# Reading a Protein Interface: An Antibody Against a HIT Family Protein

How does a binder grip a surface that is greasy in one place, ringed with tyrosines in another and charged in between? That is the problem posed by this HIT family protein from Bacillota. Oily side chains reward close, water-excluding contact, while charged and polar ones need suitable partners. The binder is an antibody Fv, with a heavy chain (HC) and a light chain (LC).

Target sequence: PYFVKELETGYVVIGDYQYFKGYTLFLAKEHVTELHHMENPVKFRFLEEMSLVQEAVAKAFEAEKMNIELLGNGDAHAHWHLFPR

Starting design, HC then LC: VH: EVQLVESGGGLVQPDGSLRLSCAVSGYTFAYMSSDNWIRQTPGKGLEWVASVGSGGGTAYNPSVKGRITISRDGSKNTFYLQMNSLRAEDTAVYYCAKWGVSVPSLLKEVWGQGTLVTVSS VL: DIQLTQSPSSLSASVGDRVTITCRASKSLFGVLNDLLNWYQQKPGRAPKLLIYAADTLYSGVPSRFSGSGSGTDFTLTISSLQPEDFATYYCQQGVSDSLTFGQGTKVEIK

The predicted pose of the binder on its target:
């Protein structure tokens, strides 16, 4: 497995055969490279949706710890990495 | 346009070995993808065999675990299914399939045309 | 370990008919935010083609006469007005467990 879910500000992608079981990406719909490039209403909604996604991932995979990263080293497009531990 | 072409199928004796290849051409996916083998028989329908994700994690159908290995050679844009200790029930058409995610195109899934593996005495 | 049972195993229908195929799972297919149930179409001698993913989301390029619905353990594929190119076998597929499984298939034939 994989699955894709569209939310208001981004796309949730889960690929169980990547690094960790439950490894999730939350990919911004807006074509920006940094959070501070987003206008505040979109930026705050994006952060809110990321928070909801990480909570859903934590529950689904019974995580005791969520590691959450906003990385741009390989691809500059704004996206969150969510690792249930 | 992404295309997948299987090769390496054919007739093999019981307890024999065979390596299937899936050559991938065209544009590849940006964020997350998996490479997959699915087989099909008239009696059992579609049966997932193995998967490997872009991060290297693998998964196998329990019915083939220990006898079958999926692998990938990124330098050749090719992934493989190594099948050992083959049995009559492994006779099937084997498909390779790839799915991936990019923005804004979302999910894309591509299948090969299949290659027949026949295990007979 | 998740078994998928499709109903019916086959059906005969005419062009223009509304066709409904069901898929029942032995366990809930709810993943993180939605149900991880896909629908595929396959014609003889051809590879399966994805129609619906995440229970209700239409794959790119698939005609809008196809739709998916359901949740939990009970799912439905609907073809609102059957076309000549829709005579094929349809499979559901789950992505929740570590072992992907397919339903046994539903053959849709011309009446």
């Amino acid at each position: 497995p994989y699955f894709v879910k569209e939310l208001e500000t981004g796309y949730v992608v889960i690929g169980d055969y990547q690094y960790f079981k439950g490894y999730t990406l939350f990919l911004a719909k807006e074509h920006v490279t940094e959070l501070h490039h987003m206008e505040n209403p979109v930026k705050f909604r994006f952060l809110e949706e990321m928070s909801l996604v990480q909570e859903a991932v934590a529950k689904a995979f019974e995580a005791e710890k969520m590691n959450i990263e906003l990385l741009g080293n390989g691809d500059a497009h704004a996206h969150w990495h969510l690792f249930p531990r | 346009e992404v295309q997948l072409v299987e090769s390496g199928g054919g007739l093999v004796q019981p307890d024999g070995s065979l390596r299937l290849s899936c050559a991938v051409s065209g544009y590849t996916f940006a964020y997350m993808s998996s490479d997959n083998w699915i087989r099909q028989t008239p009696g059992k329908g579609l049966e997932w065999v193995a998967s490997v994700g872009s991060g290297g994690g693998t998964a196998y159908n329990p019915s083939v675990k220990g006898r079958i290995t999926i692998s990938r050679d990124g330098s050749k844009n090719t992934f493989y299914l190594q099948m050992n200790s083959l049995r009559a029930e492994d006779t099937a058409v084997y498909y390779c399939a790839k799915w991936g995610v990019s923005v804004p195109s979302l999910l894309k899934e591509v299948w090969g045309q299949g290659t027949l593996v026949t295990v007979s005495s | 370990d998740i078994q998928l049972t499709q109903s019916p195993s086959s059906l005969s229908a005419s062009v223009g008919d509304r066709v409904t195929i069901t898929c029942r799972a032995s366990k809930s297919l709810f993943g993180v935010l939605n149900d991880l149930l896909n629908w595929y179409q396959q014609k003889p001698g051809r590879a399966p083609k994805l129609l619906i993913y995440a229970a209700d989301t239409l794959y790119s390029g698939v005609p809008s006469r196809f739709s998916g619905s359901g949740s939990g353990t009970d799912f439905t594929l609907t073809i609102s007005s059957l076309q000549p190119e829709d005579f094929a076998t349809y499979y559901c597929q789950q992505g929740v467990s570590d072992s992907l499984t397919f339903g046994q298939g539903t053959k849709v034939e011309i009446k």

Residues are numbered sequentially along each chain as shown. On the target, F3, V4, V12, I14, V57 and F61 offer nonpolar surface; Y2, Y17, Y19 and Y23 add aromatic rings; K5, D16 and D75 bring charge. Each trial changes the working design, meaning the best one so far. Structures and binding effects here all come from computation; none has been measured at the bench.

## Trial 1: HC positions 34 and 55

Were the binder to carry S to G at position 34 and G to K at position 55, both in HC, how would it fare against the target relative to the working design?

Result: Likely better than the working design, so both substitutions are carried forward. HC S34 has no steady target contact before or after its change. In CDR-H2, HC G55 gives up a backbone hydrogen bond to target Q18, and K55 packs against target Y19 and Y23 instead. HC F29 also gains contact with target D75. A plausible reason is that lysine's long side chain can cover aromatic surface that glycine cannot, but the two substitutions are not separated.

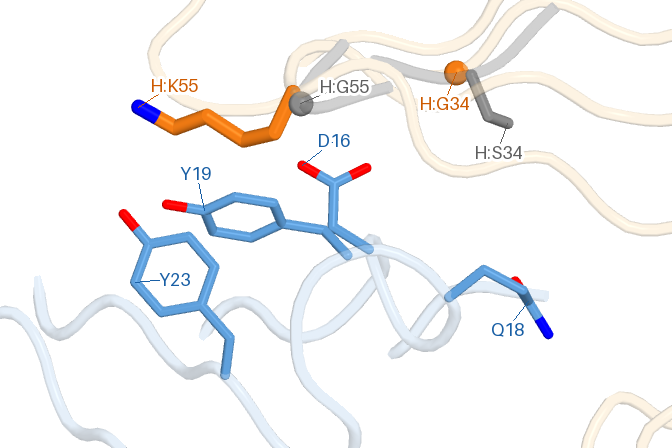
Close-up of HC G55K and S34G near target D16, Q18, Y19 and Y23, with the old side chains gray, the new ones orange and the target's residues blue. In every panel, a dashed line is a polar contact in that particular model; only those that persist from model to model count as bonds in the text.

## Trial 2: HC position 55 and LC position 33

Thinking about K to N at HC position 55, together with L to G at LC position 33. Worth it?

Result: Probably not; binding is predicted to fall far, and the working design stays as it was. Before the change, HC K55 packs on target Y19 and Y23, while LC L33, in CDR-L1, packs on target F3, K5, V12 and A56. The variant has no reliable modelled pose, so its new contacts cannot be read. Glycine has no side chain to replace leucine's nonpolar cover, which may contribute, though the pair is tested only together.

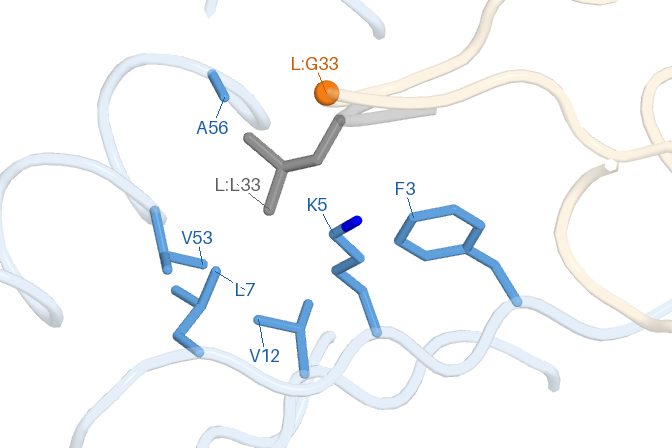
Close-up of LC L33G, the variant laid onto the earlier design's pose, near target F3, K5, L7, V12, V53 and A56.

## Trial 3: HC position 29 and LC position 32

What happens to binding when HC changes F to D at position 29 and LC changes V to F at position 32?

Result: It likely goes down, by a large margin, and neither substitution is kept. HC F29 sits beside target D75. LC V32 is buried among target I14, A56, V57, A60 and F61. The model finds no dependable pose for the variant. One possible factor is charge: D29 would place a second acid near target D75. How much each substitution contributes remains unknown.

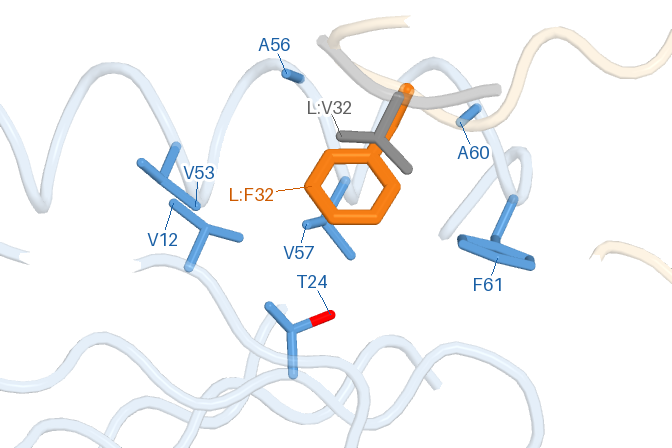
Close-up of LC V32F near target V12, T24, V53, A56, V57, A60 and F61.

## Trial 4: HC positions 31 and 106

Were HC to carry Y to N at position 31 and L to P at position 106, how would the binder fare relative to the working design?

Result: Likely on par, so the working design is unchanged. HC Y31, in CDR-H1, packs on target L27, D75, H77 and H79 and hydrogen-bonds to D75. N31 keeps the D75 bond and the L27 contact but loses the rest. In CDR-H3, L106 touches target V4 and Y11; P106 keeps only Y11. The retained polar bond may help explain why so much lost packing costs so little.

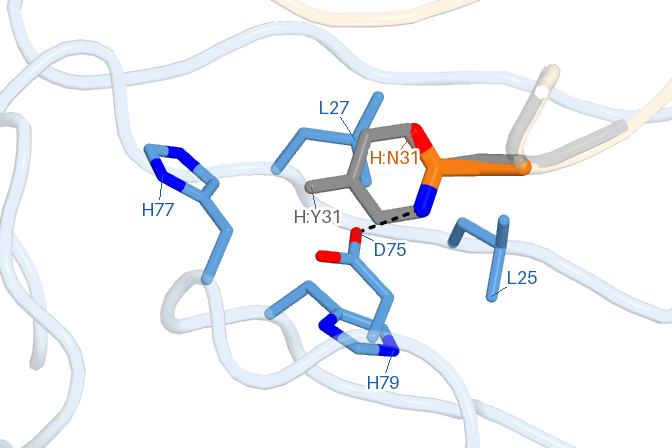
Close-up of HC Y31N near target L25, L27, D75, H77 and H79.

## Trial 5: HC position 53

Thinking about G to N at HC position 53. Worth it?

Result: Probably not; binding is predicted to fall, and G53 stays. This CDR-H2 glycine only grazes target D16, and N53 finds no steady contact at all. Elsewhere, HC Y31 gains target L25, while HC M32 loses I14 and LC L33 loses A56. The new polar side chain apparently finds no partner to repay those nonpolar losses.

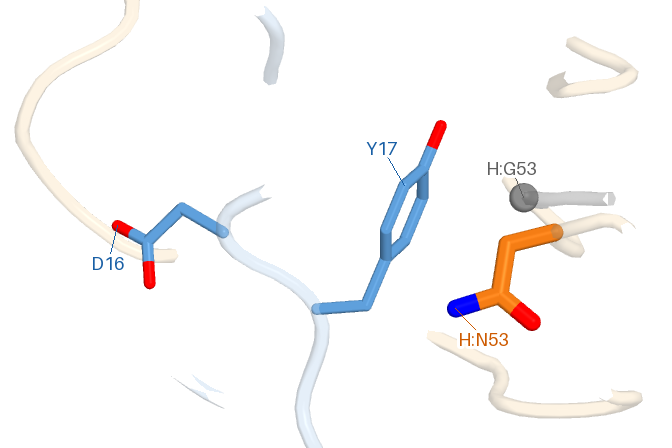
Close-up of HC G53N near target D16 and Y17.

## Trial 6: HC position 99

What happens to binding in the HC W to F variant at position 99?

Result: It likely goes down, and by a lot; W99 stays. This CDR-H3 tryptophan packs on target Y2 and G15. With phenylalanine, the model no longer settles on a trustworthy pose. Phenylalanine is also aromatic but smaller, so lost surface coverage is a reasonable inference. Here the substitution stands alone, so the predicted loss belongs to it.

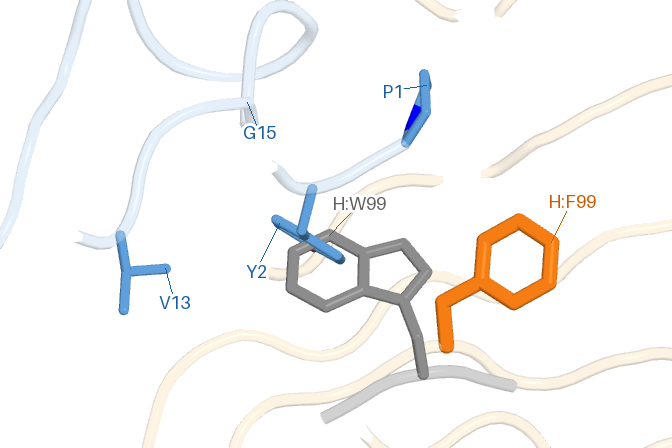
Close-up of HC W99F near target P1, Y2, V13 and G15.

## Trial 7: HC positions 29 and 55, LC position 59

Were the binder to carry F to Y at HC position 29, K to G at HC position 55 and Y to Q at LC position 59, how would it fare relative to the working design?

Result: Likely worse, so none of the three is adopted. HC K55 leaves target Y19 and Y23, and G55 returns to a backbone hydrogen bond with target Q18. HC Y29 makes only marginal contact with target D75, where F29 packs properly. LC position 59 has no steady contact either way. LC D98 gains a backbone hydrogen bond to target Y17. Losing lysine's reach across the tyrosines may matter, but the trial does not isolate it.

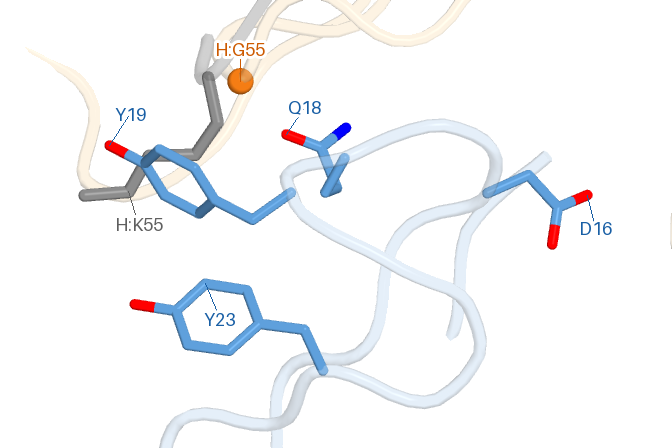
Close-up of HC K55G near target D16, Q18, Y19 and Y23.

## Trial 8: LC position 34

Thinking about N to M at LC position 34. Worth it?

Result: Probably, yes. A gain in binding is predicted, and M34 joins the working design. In CDR-L1, N34 touches only target F3; M34 packs on F3, V4, K5 and V12. The pose shifts too: HC M32 and G34 gain contacts with target Y2, and HC W99 gains P1, while HC F29 loses D75, Y31 loses H77 and M32 loses I14. A long, nonpolar side chain suits this largely nonpolar patch better than a short, polar one, which likely underlies the gain.

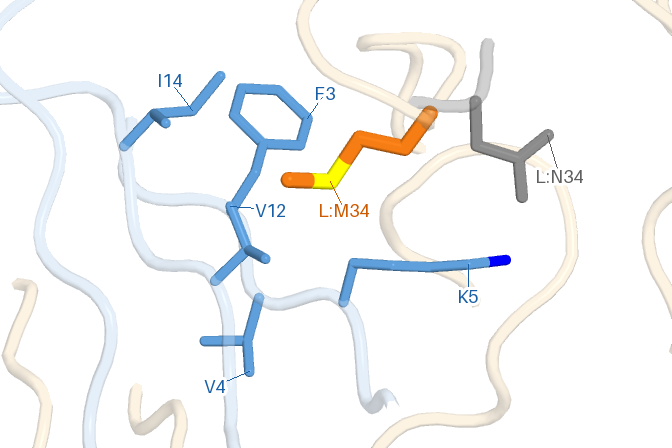
Close-up of LC N34M near target F3, V4, K5, V12 and I14.

## Trial 9: HC position 107, LC positions 33 and 53

What happens to binding when HC changes L to V at position 107 while LC changes L to I at position 33 and Y to W at position 53?

Result: It likely goes down, far down, and the working design stands. Yet many contacts look healthy. HC V107 keeps target Y2 and adds V4 and V13; LC W53 keeps V4 and adds Y2; LC D56 gains a salt bridge with K5. LC I33 trades target L7 and A56 for K5 and V12. HC V101 loses V13, and LC D98 loses Y17. These contacts do not explain so large a predicted drop, nor show which substitution causes it.

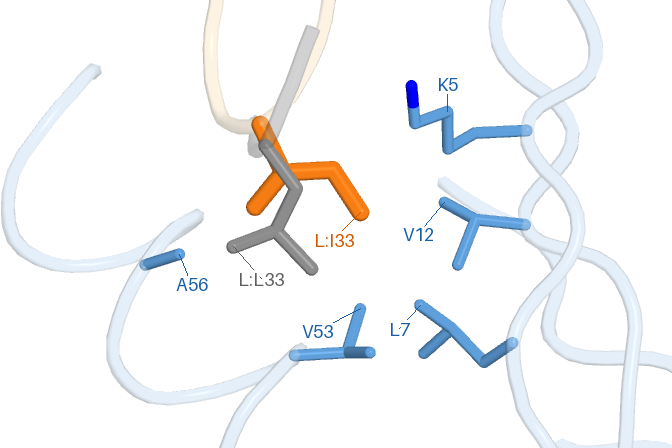
Close-up of LC L33I near target K5, L7, V12, V53 and A56.

## Trial 10: LC positions 94 and 95

Were LC to carry Q to L at position 94 and G to D at position 95, how would the binder fare relative to the working design?

Result: Likely far worse, so both are dropped. In CDR-L3, Q94 has no steady target contact, while G95 makes a backbone hydrogen bond to target Y17. The variant's pose is too uncertain to interpret. Aspartate puts a charged side chain where glycine has none, which may be hard to accommodate, but Q94L changes at the same time.

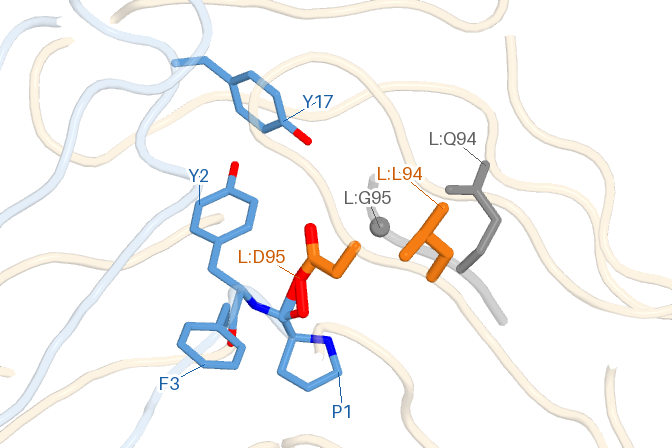
Close-up of LC G95D and Q94L near target P1, Y2, F3 and Y17.

## Trial 11: LC position 31

Thinking about G to L at LC position 31. Worth it?

Result: Not for binding; no real change is expected, and G31 stays for now. This CDR-L1 glycine only brushes target A60, whereas L31 packs on A60 and F61. HC V103 also gains target L27. Against that, LC G95 loses its backbone hydrogen bond to target Y17, and LC D98 loses its contact there. The added nonpolar contact may be offset by those losses.

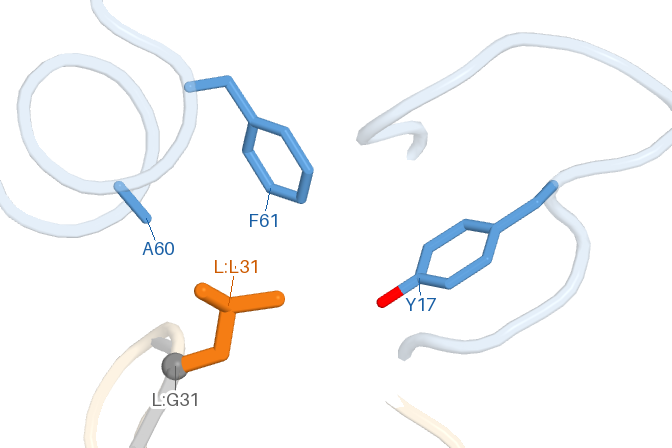
Close-up of LC G31L near target Y17, A60 and F61.

## Trial 12: HC positions 31 and 32, LC position 34

What happens to binding when HC changes Y to I at position 31 and M to F at position 32, and LC changes M to N at position 34?

Result: It likely goes down, by a wide margin, and all three are set aside. HC I31 keeps target L27 and D75 but loses H79. HC F32 loses Y2 and D16 while gaining G15. LC N34 retreats to F3 alone, giving up V4, K5 and V12. The pose shifts, and HC W99 loses P1. Undoing the nonpolar cover at LC position 34 probably contributes, though the shares cannot be divided.

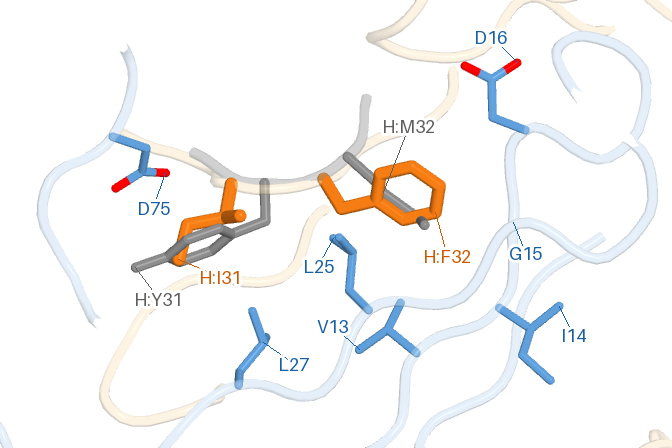
Close-up of HC M32F and Y31I near target V13, I14, G15, D16, L25, L27 and D75.

## Trial 13: LC position 95

Were LC to carry G to S at position 95, how would the binder fare relative to the working design?

Result: Likely worse, so G95 stays. S95 packs on target F3 but loses glycine's backbone hydrogen bond to target Y17, and LC D98 loses its contact with Y17 as well. HC S33 gains a backbone hydrogen bond to Y2. Trial 11 loses the same Y17 contacts without a clear penalty, so they cannot fully account for this decline.

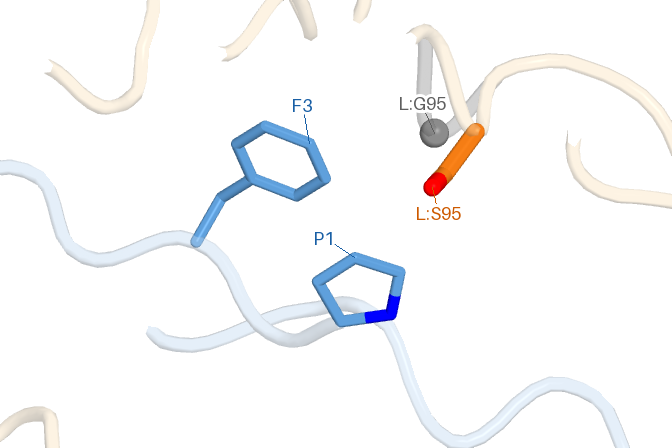
Close-up of LC G95S near target P1 and F3.

## Trial 14: HC position 53, LC positions 31 and 100

Thinking about G to N at HC position 53, with G to L at LC position 31 and L to W at LC position 100. Worth it?

Result: Probably, yes. A gain in binding is predicted, and all three enter the working design. HC N53 now hydrogen-bonds to target D16 and packs on it, where G53 only skims the surface. LC L31 again packs on target A60 and F61. LC W100, in CDR-L3, keeps L100's contact with P1, and HC S33 gains a backbone hydrogen bond to Y2. Asparagine finding a polar partner may help, but the gain belongs to the set, not to any one member.

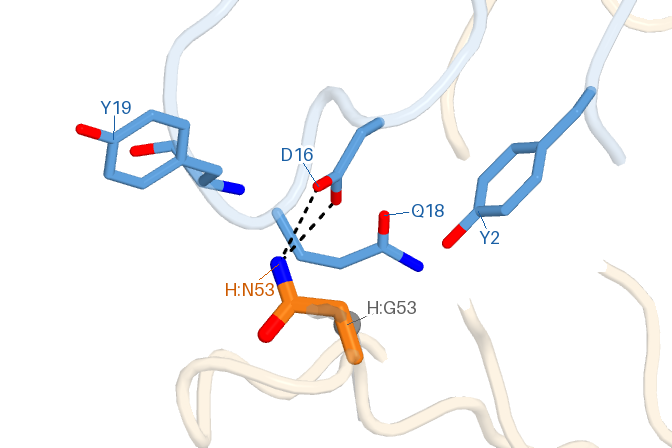
Close-up of HC G53N near target Y2, D16, Q18 and Y19.

## Trial 15: HC positions 31 and 53, LC position 96

What happens to binding when HC changes Y to V at position 31 and N to Y at position 53, and LC changes V to L at position 96?

Result: It likely goes down, and the working design is retained. HC V31 only skims target L25, L27, D75 and H79. HC Y53 packs widely, on Y2, D16, Y17 and Q18, but loses N53's hydrogen bond to D16. LC L96 gains a backbone hydrogen bond to K21. HC K55 swaps Y19 for Q18, HC A59 loses Q18 and LC V32 loses I14. Valine's smaller, nonpolar side chain may be a poor stand-in for tyrosine, but the cause is not isolated.

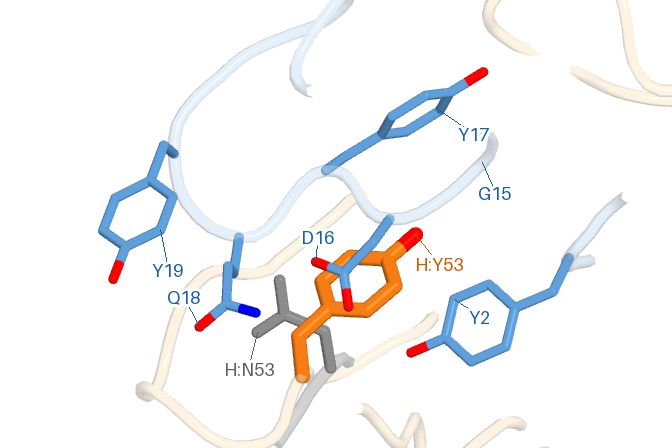
Close-up of HC N53Y near target Y2, G15, D16, Y17, Q18 and Y19.

## Trial 16: HC position 99, LC positions 53 and 95

Were the binder to carry W to L at HC position 99, Y to V at LC position 53 and G to I at LC position 95, how would it fare relative to the working design?

Result: Likely far worse, so none is kept. HC L99 still packs on target P1 and Y2, as W99 does. LC V53 exchanges V4 for F3, and LC I95 packs on P1, F3 and Y17, which G95 only grazes. HC Y31 gains L25. The contact list alone does not explain the drop. Leucine is smaller than tryptophan, so reduced coverage may play a part.

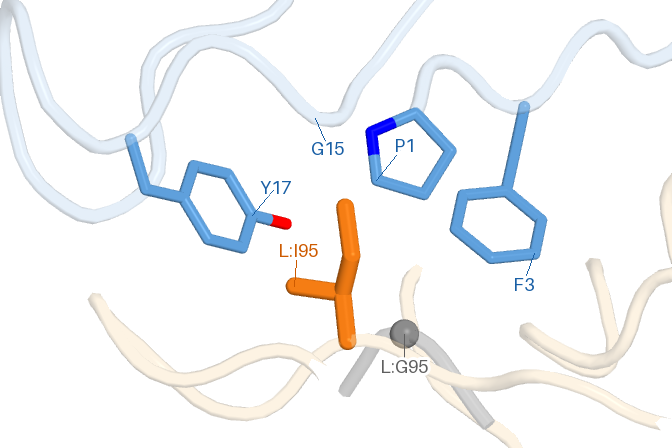
Close-up of LC G95I near target P1, F3, G15 and Y17.

## Trial 17: HC position 59

Thinking about A to M at HC position 59. Worth it?

Result: Not for binding; no real change is expected, and A59 stays. Both alanine and methionine, in CDR-H2, pack on target Q18. The longer side chain adds no new partner, which fits the flat prediction.

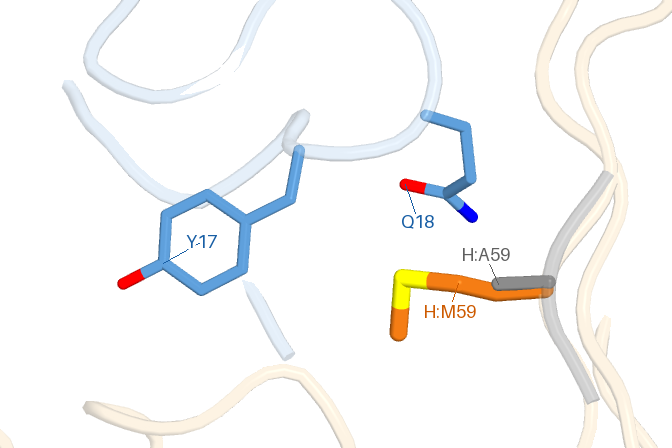
Close-up of HC A59M near target Y17 and Q18.

## The design that emerges

The overall best is the design reached in trial 14. It carries S34G, G53N and G55K in HC, and G31L, N34M and L100W in LC. It is predicted to bind far better than the starting design, with a confidently modelled interface.

Final design, HC then LC: VH: EVQLVESGGGLVQPDGSLRLSCAVSGYTFAYMSGDNWIRQTPGKGLEWVASVNSKGGTAYNPSVKGRITISRDGSKNTFYLQMNSLRAEDTAVYYCAKWGVSVPSLLKEVWGQGTLVTVSS VL: DIQLTQSPSSLSASVGDRVTITCRASKSLFLVLMDLLNWYQQKPGRAPKLLIYAADTLYSGVPSRFSGSGSGTDFTLTISSLQPEDFATYYCQQGVSDSWTFGQGTKVEIK

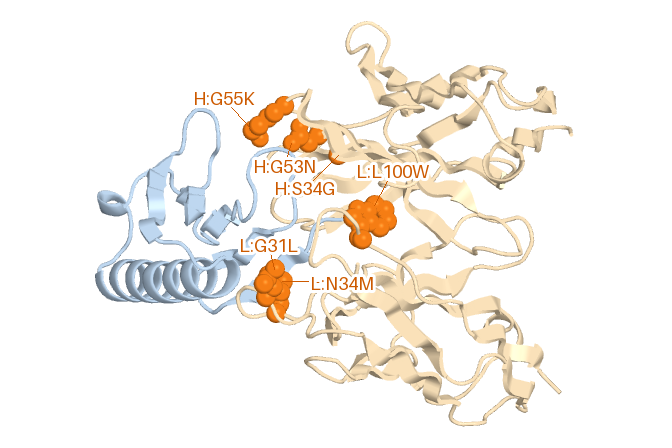
The whole final complex, with the target pale blue, the binder pale orange and the side chains that differ from the start shown as orange spheres.

## What this target wants from a binder

The predictions favor a broad nonpolar grip with a few well-placed polar contacts. The clearest lessons come from substitutions tested alone. LC position 34 favors a long nonpolar side chain: methionine covers target F3, V4, K5 and V12, where asparagine reaches only F3. HC position 99 favors tryptophan against the target's first residues, P1 and Y2; phenylalanine alone is predicted to be far worse, and leucine fares badly in company. LC position 95 favors glycine: serine alone lowers predicted binding, and aspartate and isoleucine both appear in much weaker combinations.

Other lessons carry more doubt. HC position 55 seems to suit lysine, which reaches target Y19 and Y23, though it is never tested alone. At HC position 53, asparagine depends on context: it is unfavorable alone in an earlier design, yet part of a later gain when it bonds to target D16. LC position 31 tolerates leucine, which covers A60 and F61. At HC position 31, tyrosine or asparagine looks safer than isoleucine or valine, but every test there includes other changes.

What should a designer avoid? The predictions advise against shrinking HC W99, putting polar asparagine at LC position 34, or adding side chains at LC position 95. They also urge caution at LC positions 32 and 33, which sit against nonpolar target surface and where every variant tried belongs to a much weaker combination. Finally, more contacts do not guarantee a better prediction, as trials 9 and 16 show.